The target was glucosamine 6-phosphate N-acetyltransferase from Geminigeraceae.

Target sequence: MAKISDKLVLRALESSDHEKSFLPLLAQLTKAPEIPKERWNDIFNKMRSSGSYFTVVVENTEERRIVATATLLTEYKFLRGGGLAGHIEDVVVDASLRGKNVGARLMAALQDIGKKVGCYKVILDCSEDNVKFYERCGFQRKEVQMAVYFPENAKL

Starting minibinder sequence: DDDDDDDDDDDDTEEDKENKKELLKLMIKMGISKKIAKRFIKKMYKNKEYRKEAYIILLIIGNQSKEQLLKIIDEFLDDDDDDQ

Structure prediction before any mutation:
């Protein structure tokens, strides 16, 4: 694990983080209702079994609360002779941590993971308001996101 | 020499010592025996590049299943393992 400050530690997601306010943190991003522990464990184990998910968290060790997170998802491709592409998803930094460079530390960690596991690129989508932040993290503006929602399968 | 398992290497920084402890704790928590985890860590820290990347390795391993971690360990130790 890596210390960001006296009280903030960057580490991999653990199954016990369900009890450290992980879902309330995600709720700052979009709808993240409570998930029963059994279903949480099922999702957690599916992500691990895939081998494609690398979720990193920042824990406030004094409060024992998760205060930031982001996920790198790796994608196998036939392009580039069987290349690997990384996708950053679900980036949340607790509102109280503005100005502490926590988001930048998360992006650096996921880029380092992506390089180590063999990604030839790491991509993400963001709102217009966040473009400057990601440019400072080394990303370049490329394309736009397109989405279709299926209301019967999701509650947005 | 098994006597060196508990001693720090002269080349170890304070960060190396802390990362070794955290890696051992993580591997035991994931169900790896203390003996096998110490062998993995000892071999890893003989490689100068891996010791510089210890925090990245912690993040990657922390996202693995036990089964995936066991495969990684088996492959990593395989070229030294005369007793397995």

All structures and outcomes described here were predicted by computation rather than measured.

## Variant 1

Introducing Y50L, I56T and Q64M into the binder raised predicted binding above that of the starting design. In helix 3, the smaller T56 still lay against target D112 and I113 but no longer reached K116, which position 50 only grazed before and after. Loop residue M64 gained a backbone hydrogen bond to target R48, while binder Y55 moved its hydrogen bond from target D112 to the L10 backbone. No mutation could be credited individually, and all three were carried forward in the current lead.

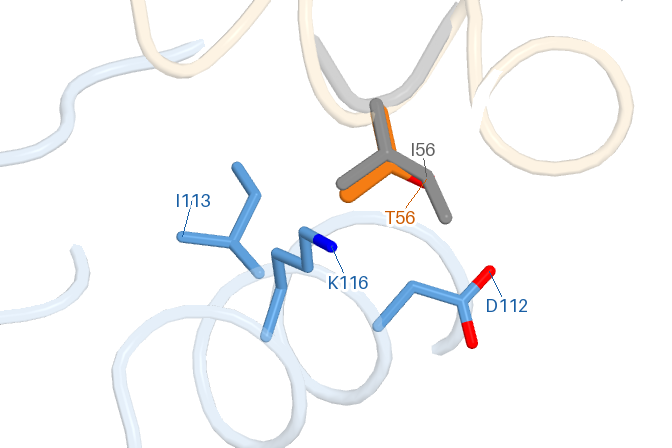
Binder mutation I56T beside target D112, I113 and K116, with the old side chain in gray, the new one in orange and target residues in blue. Only one of the repeated predictions is pictured each time, with dashes for its possible hydrogen bonds; the text counts only contacts that most of the models share.

## Variant 2

With E53F, Y55F and I60V, the modelled complex weakened relative to the current lead. Phenylalanine at binder position 53 removed the salt bridge to target K116. F55 kept its packing against target M1, A2 and L10 but, lacking a hydroxyl, lost the hydrogen bond. The shorter V60 retained target I113 while giving up K116 and V117. Lost charge pairing and thinner hydrophobic coverage were plausible causes, and the variant was discarded.

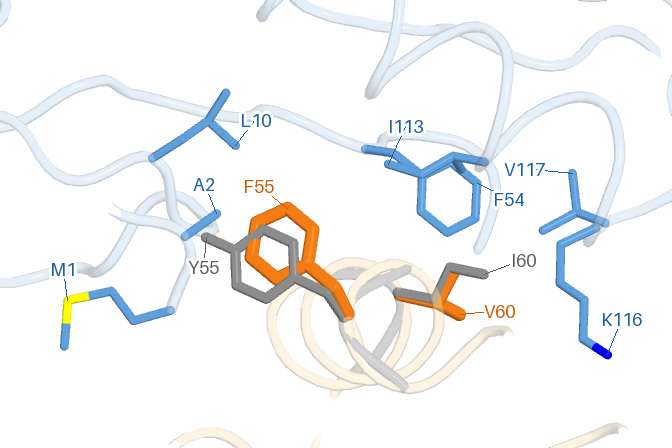
Y55F and I60V with target M1, A2, L10, I113, K116 and V117.

## Variant 3

The L50F, S65A and Q68I variant was predicted to bind far less strongly than the current lead. It could not be placed reliably on the target, so its contacts were unknown. Binder Q68 had hydrogen-bonded to the backbone of target R48 and S49, which an isoleucine side chain cannot do, while L50 and S65 had been marginal. These peripheral contacts did not readily explain so large a decline.

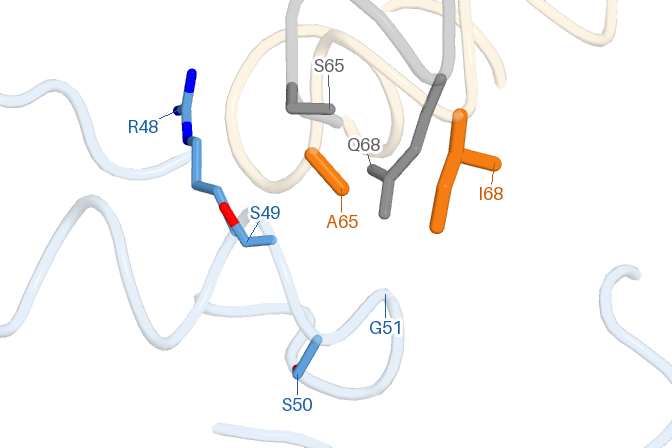
Q68I and S65A, laid onto the earlier design's pose, near target R48, S49, S50 and G51.

## Variant 4

Relative to the current lead, T56F, I60L and N63A made the design a poorer predicted binder. F56 added contact with target K116, but L60 lost V117. A63 stayed against target F54 without the amide that had bonded to the T55 backbone. The salt bridges from binder K29 to target E14 and from binder E53 to target K116 also disappeared. New contacts with target A12, R48, S49 and G51 apparently did not compensate.

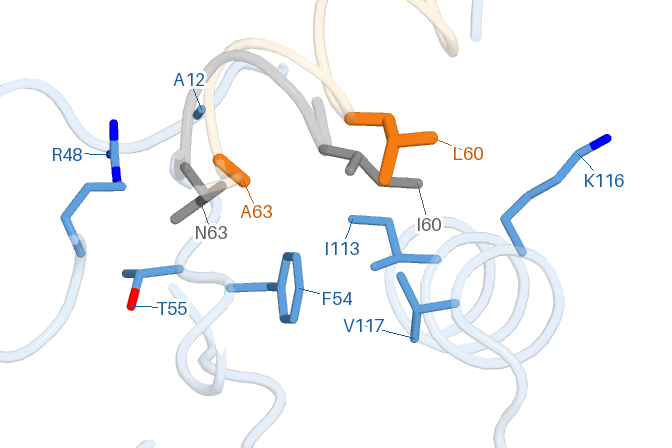
N63A and I60L with target R48, F54, T55, I113, K116 and V117.

## Variant 5

For the E53P, N63Q and S65F variant, predicted affinity fell far below that of the current lead, and no dependable binding mode emerged. Proline removed the charge that had paired with target K116 and may have distorted helix 3. The longer glutamine may have misplaced the amide that had met the target T55 backbone, while F65 added bulk where serine had only brushed target R48.

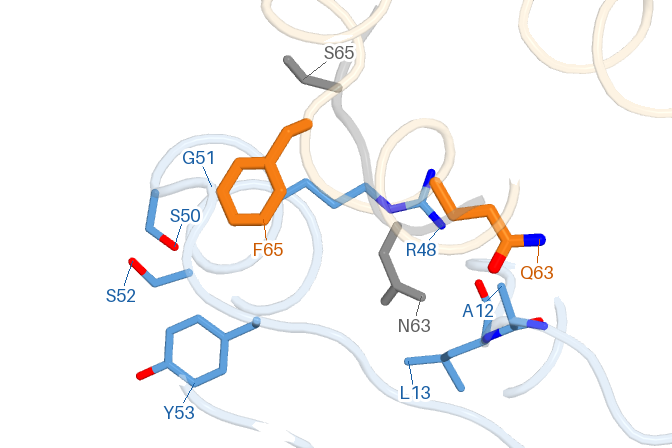
N63Q and S65F, superimposed on the earlier design's pose, near target A12, L13, R48 and Y53.

## Variant 6

Carrying L50Y, T56V and Q68S, the binder was expected to associate with the target about as readily as the current lead. Valine, similar in size to threonine, kept target D112 and I113 and added K116, while Y50 remained marginal. S68 lost the hydrogen bonds to the target R48 and S49 backbone, and binder Y55 switched its bond back to target D112. These changes were either minor or offset one another, and the current lead was retained.

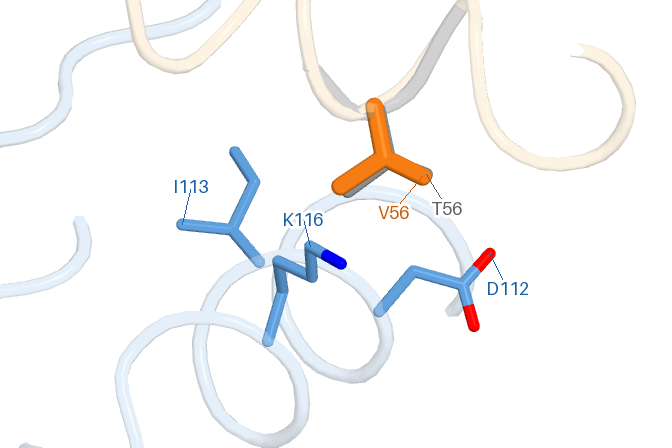
T56V beside target D112, I113 and K116.

## Variant 7

T56M, L59Q and G62M on the binder sent predicted binding sharply down from the current lead, leaving its position on the target uncertain. L59 had nestled among target L10, R11, V56 and I113, a largely nonpolar site probably ill suited to glutamine. The methionines may also have crowded the interface, where binder T56 had met target D112 and I113 and the G62 backbone had bonded to target R48.

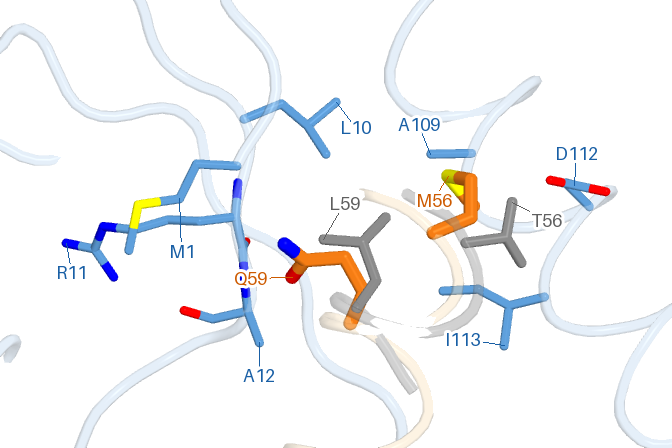
L59Q and T56M with target L10, R11, A12, D112 and I113.

## Variant 8

Owing to L59T, I60N and M64E, the predicted complex became much weaker than that of the current lead, with no trustworthy arrangement of the chains. Binder L59 and I60 had together covered target L10, V56, I113 and V117, so polar replacements probably removed much of the hydrophobic burial. M64 had bonded to target R48 through its backbone, leaving the role of the new glutamate unclear.

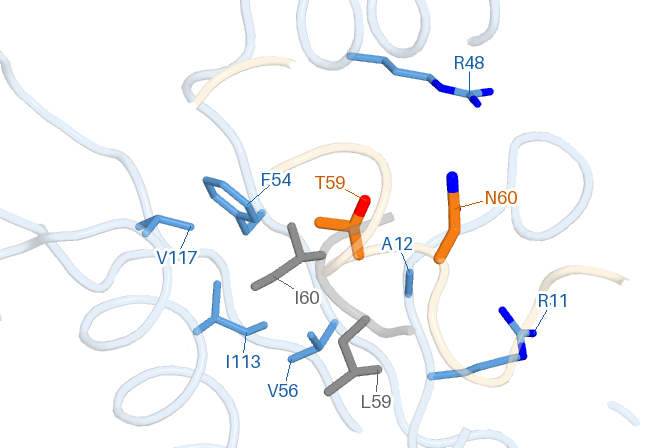
L59T and I60N with target R11, F54, V56, I113 and V117.

## Variant 9

The E15K, E53Y and I57V variant was computed to bind less strongly than the current lead. Y53 rested against target K116 but could not reproduce the salt bridge, and shortening I57 removed its contact with the same lysine. Binder position 15 had no stable partner before or after. A looser hold on target K116 was the likeliest explanation, despite a new hydrogen bond from binder E22 to the target M1 backbone.

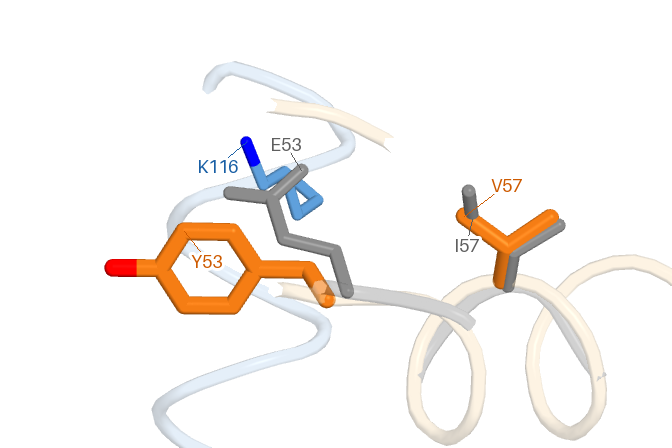
E53Y and I57V beside target K116.

## Variant 10

Compared with the current lead, L59P, N63E and Q68S produced a far poorer predicted binder, whose contacts could not be assigned. Proline removed the leucine that had sat between target L10, V56 and I113, and probably disturbed helix 3. Unlike asparagine, a charged glutamate at position 63 had no side-chain hydrogen to donate to the target backbone. Q68S had been tolerated in variant 6 and was the less likely cause.

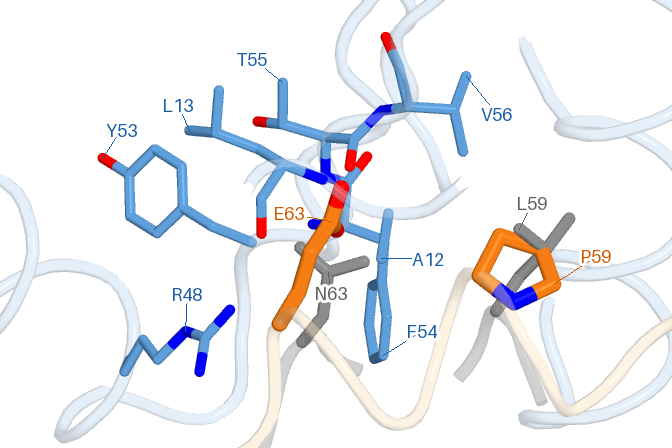
L59P and N63E, overlaid on the earlier design's pose, near target A12, F54, T55 and V56.

## Variant 11

For the Y55W, T56I and L59M variant, computed affinity dropped steeply relative to the current lead. W55 left target M1, A2 and L10 for A109, and M59 kept target L10, R11 and I113 but lost V56. I56, the starting residue, had the same partners as threonine. The bulky indole, a poorer fit of methionine in the leucine site, or both may have been responsible.

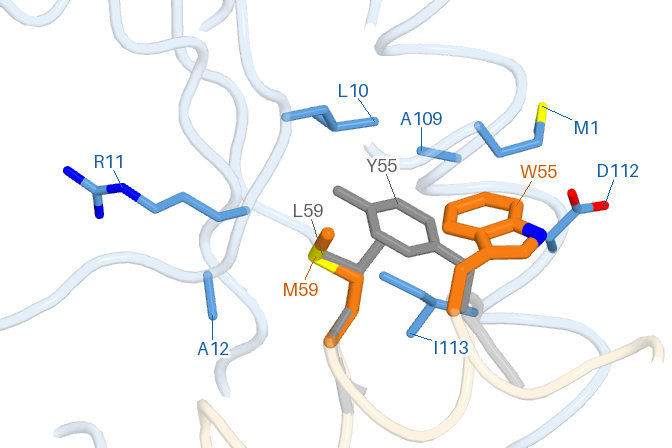
L59M and Y55W with target M1, L10, R11, A109 and I113.

## Variant 12

The binder bearing E15I, G62D and S65E was predicted to associate far less readily than the current lead. D62 preserved the backbone hydrogen bond to target R48 and added contact with A12, E65 settled against target S49, and position 15 stayed uninvolved. Binder K29, however, lost its salt bridge to target E14. The added carboxylates may have been costly to bury, although the contacts did not fully explain the size of the decline.

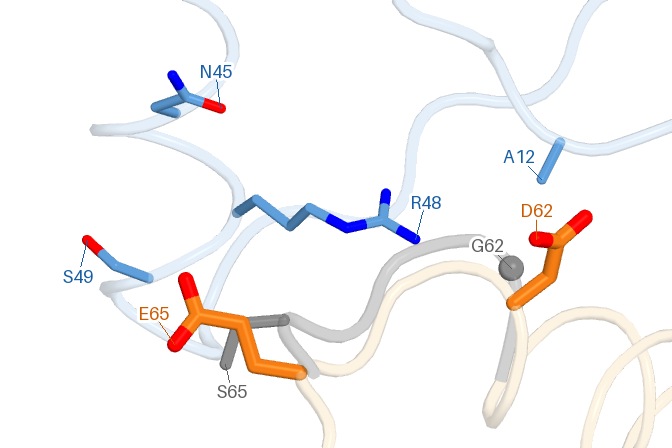
G62D and S65E with target A12, N45, R48 and S49.

## Variant 13

Placing E53K, Y55R and M64F on the binder lowered predicted binding greatly from the current lead. The charge reversal at position 53 abolished the salt bridge and probably repelled target K116. R55 still touched target M1 and A2 but lost L10, while F64 exchanged the backbone hydrogen bond to target R48 for packing against F54. The separate costs could not be resolved.

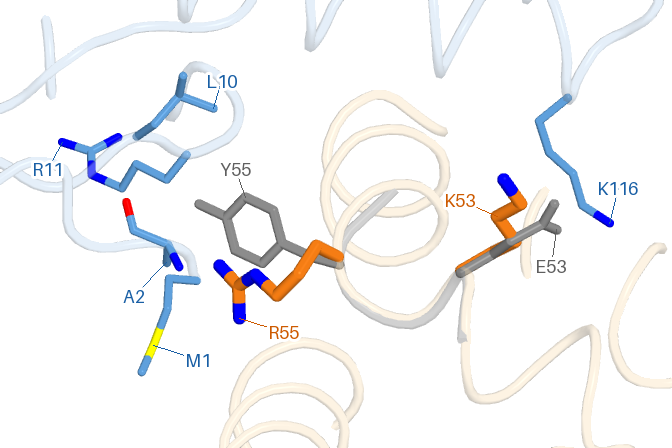
Y55R and E53K with target M1, A2, L10, R11 and K116.

## Variant 14

With L50N, E53Q and T56I, the modelled complex weakened markedly against the current lead. Neutral Q53 offered target K116 a hydrogen bond in place of the salt bridge, N50 lost a faint contact with that lysine, and I56 reached it. Elsewhere, binder I60 withdrew from target K116 and V117, and binder K29 from target E14. These losses seemingly outweighed new contacts with target A2 and Y53.

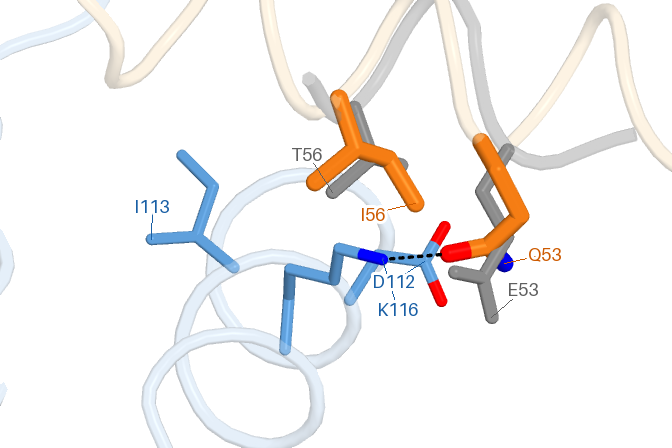
T56I and E53Q beside target D112, I113 and K116.

## Variant 15

The E15D, I57T and L59I variant was expected to bind much less strongly than the current lead. The β-branched I59 traded target L10 for A12, suggesting that shape mattered here as well as hydrophobicity. T57 replaced packing against target K116 with a hydrogen bond, and D15 remained without a partner. Although the binder backbone gained hydrogen bonds to target K116, the salt bridges to that residue and to E14 were lost.

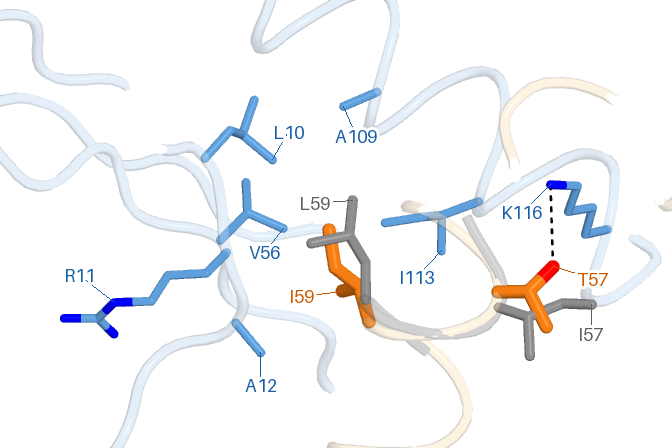
L59I and I57T with target L10, R11, A12, V56, I113 and K116.

## Variant 16

Relative to the current lead, K29H, E53L and I60V made the design a much poorer predicted binder. H29 no longer engaged target E14, L53 only skimmed target K116, and V60 kept target I113 and V117 but lost K116. Variant 2 had also combined I60V with loss of E53, so the steeper decline here was consistent with a contribution from K29, without isolating it.

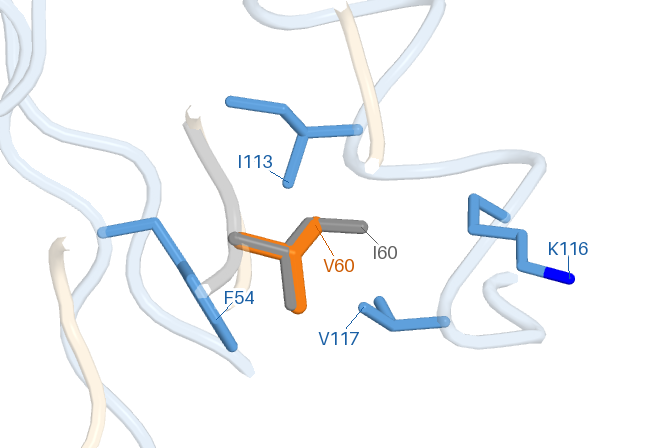
I60V beside target F54, I113, K116 and V117.

## Variant 17

For the E15S, L59F and N63R variant, predicted affinity fell far short of the current lead, and no reliable complex was obtained. Binder E15 had lacked a stable partner, which pointed to the other mutations. Phenylalanine may have been too large for the site between target L10, V56 and I113. Arginine probably fitted poorly where asparagine had met target F54 and T55, and brought positive charge near target R48.

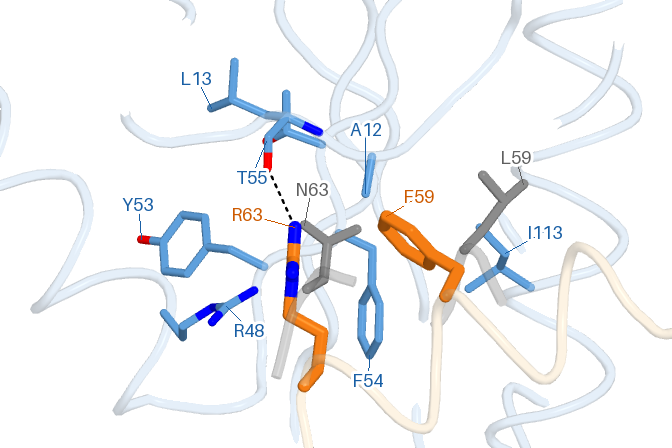
L59F and N63R with target A12, R48, F54, T55 and I113.

## Variant 18

With L59V, I60Y and M64L, the binder was modelled as associating much less readily than the current lead. The shorter V59 no longer reached target I113, and Y60 gained target F54 at the expense of K116. Hydrogen bonds from the position 64 backbone to target R48 and from binder Y55 to target L10 also disappeared. A smaller residue beside a larger one apparently could not reproduce the fit of L59 and I60.

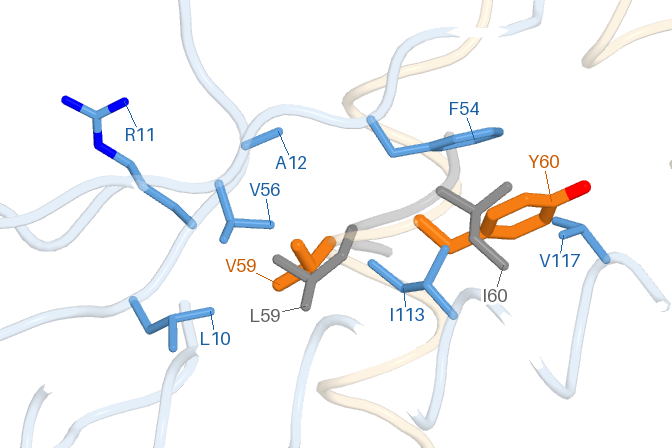
L59V and I60Y with target L10, R11, F54, V56, I113 and V117.

## Variant 19

Y55V, L58M and Q68N on the binder brought predicted binding up from the current lead. V55 kept only target A2, giving up M1 and L10 along with the hydrogen bond. M58 made glancing contact with target M1, where leucine had had no stable partner, and N68 lost the bonds to the target R48 and S49 backbone. The contacts did not explain the gain, but suggested that these hydrogen bonds were dispensable. All three mutations were carried forward.

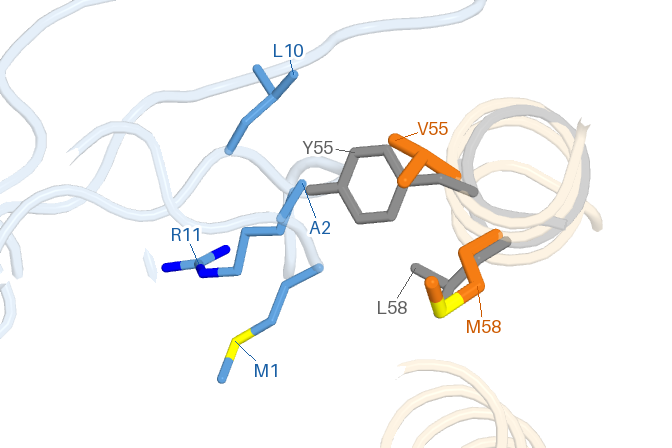
Y55V and L58M with target M1, A2, L10 and R11.

## The final design and the target's preferences

Variant 19 was the best design overall. It combined Y50L, I56T and Q64M with Y55V, L58M and Q68N, and was predicted to bind far better than the starting design, through a confidently modelled interface.

Final sequence: DDDDDDDDDDDDTEEDKENKKELLKLMIKMGISKKIAKRFIKKMYKNKELRKEAVTIMLIIGNMSKENLLKIIDEFLDDDDDDQ

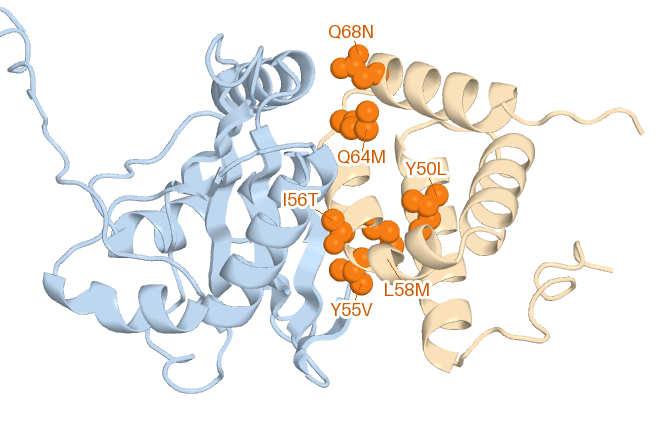
The whole final complex, with the target in pale blue, the binder in pale orange and side chains that differ from the start as orange spheres.

Because mutations always came in groups, preferences at single positions remained inferences. The predictions favored an aliphatic centre on binder helix 3, with L59 against target L10, R11, V56 and I113, and I60 against target F54, I113, K116 and V117. Beside it they favored glycine at position 62, whose backbone bonded to target R48, and asparagine at 63, which lay against target F54 and bonded to the T55 backbone. Complementary charges completed the interface, pairing binder E53 with target K116 and binder K29 with target E14.

Binder positions 50, 55, 56, 64 and 68 allowed some variation, and the best design placed the small, β-branched V55 and T56 against target A2 and the D112 region, respectively. The predictions disfavored proline in helix 3, polar or even modestly reshaped side chains at 59 and 60, larger residues at 62, replacement of N63, and loss of the charge at 29 or 53.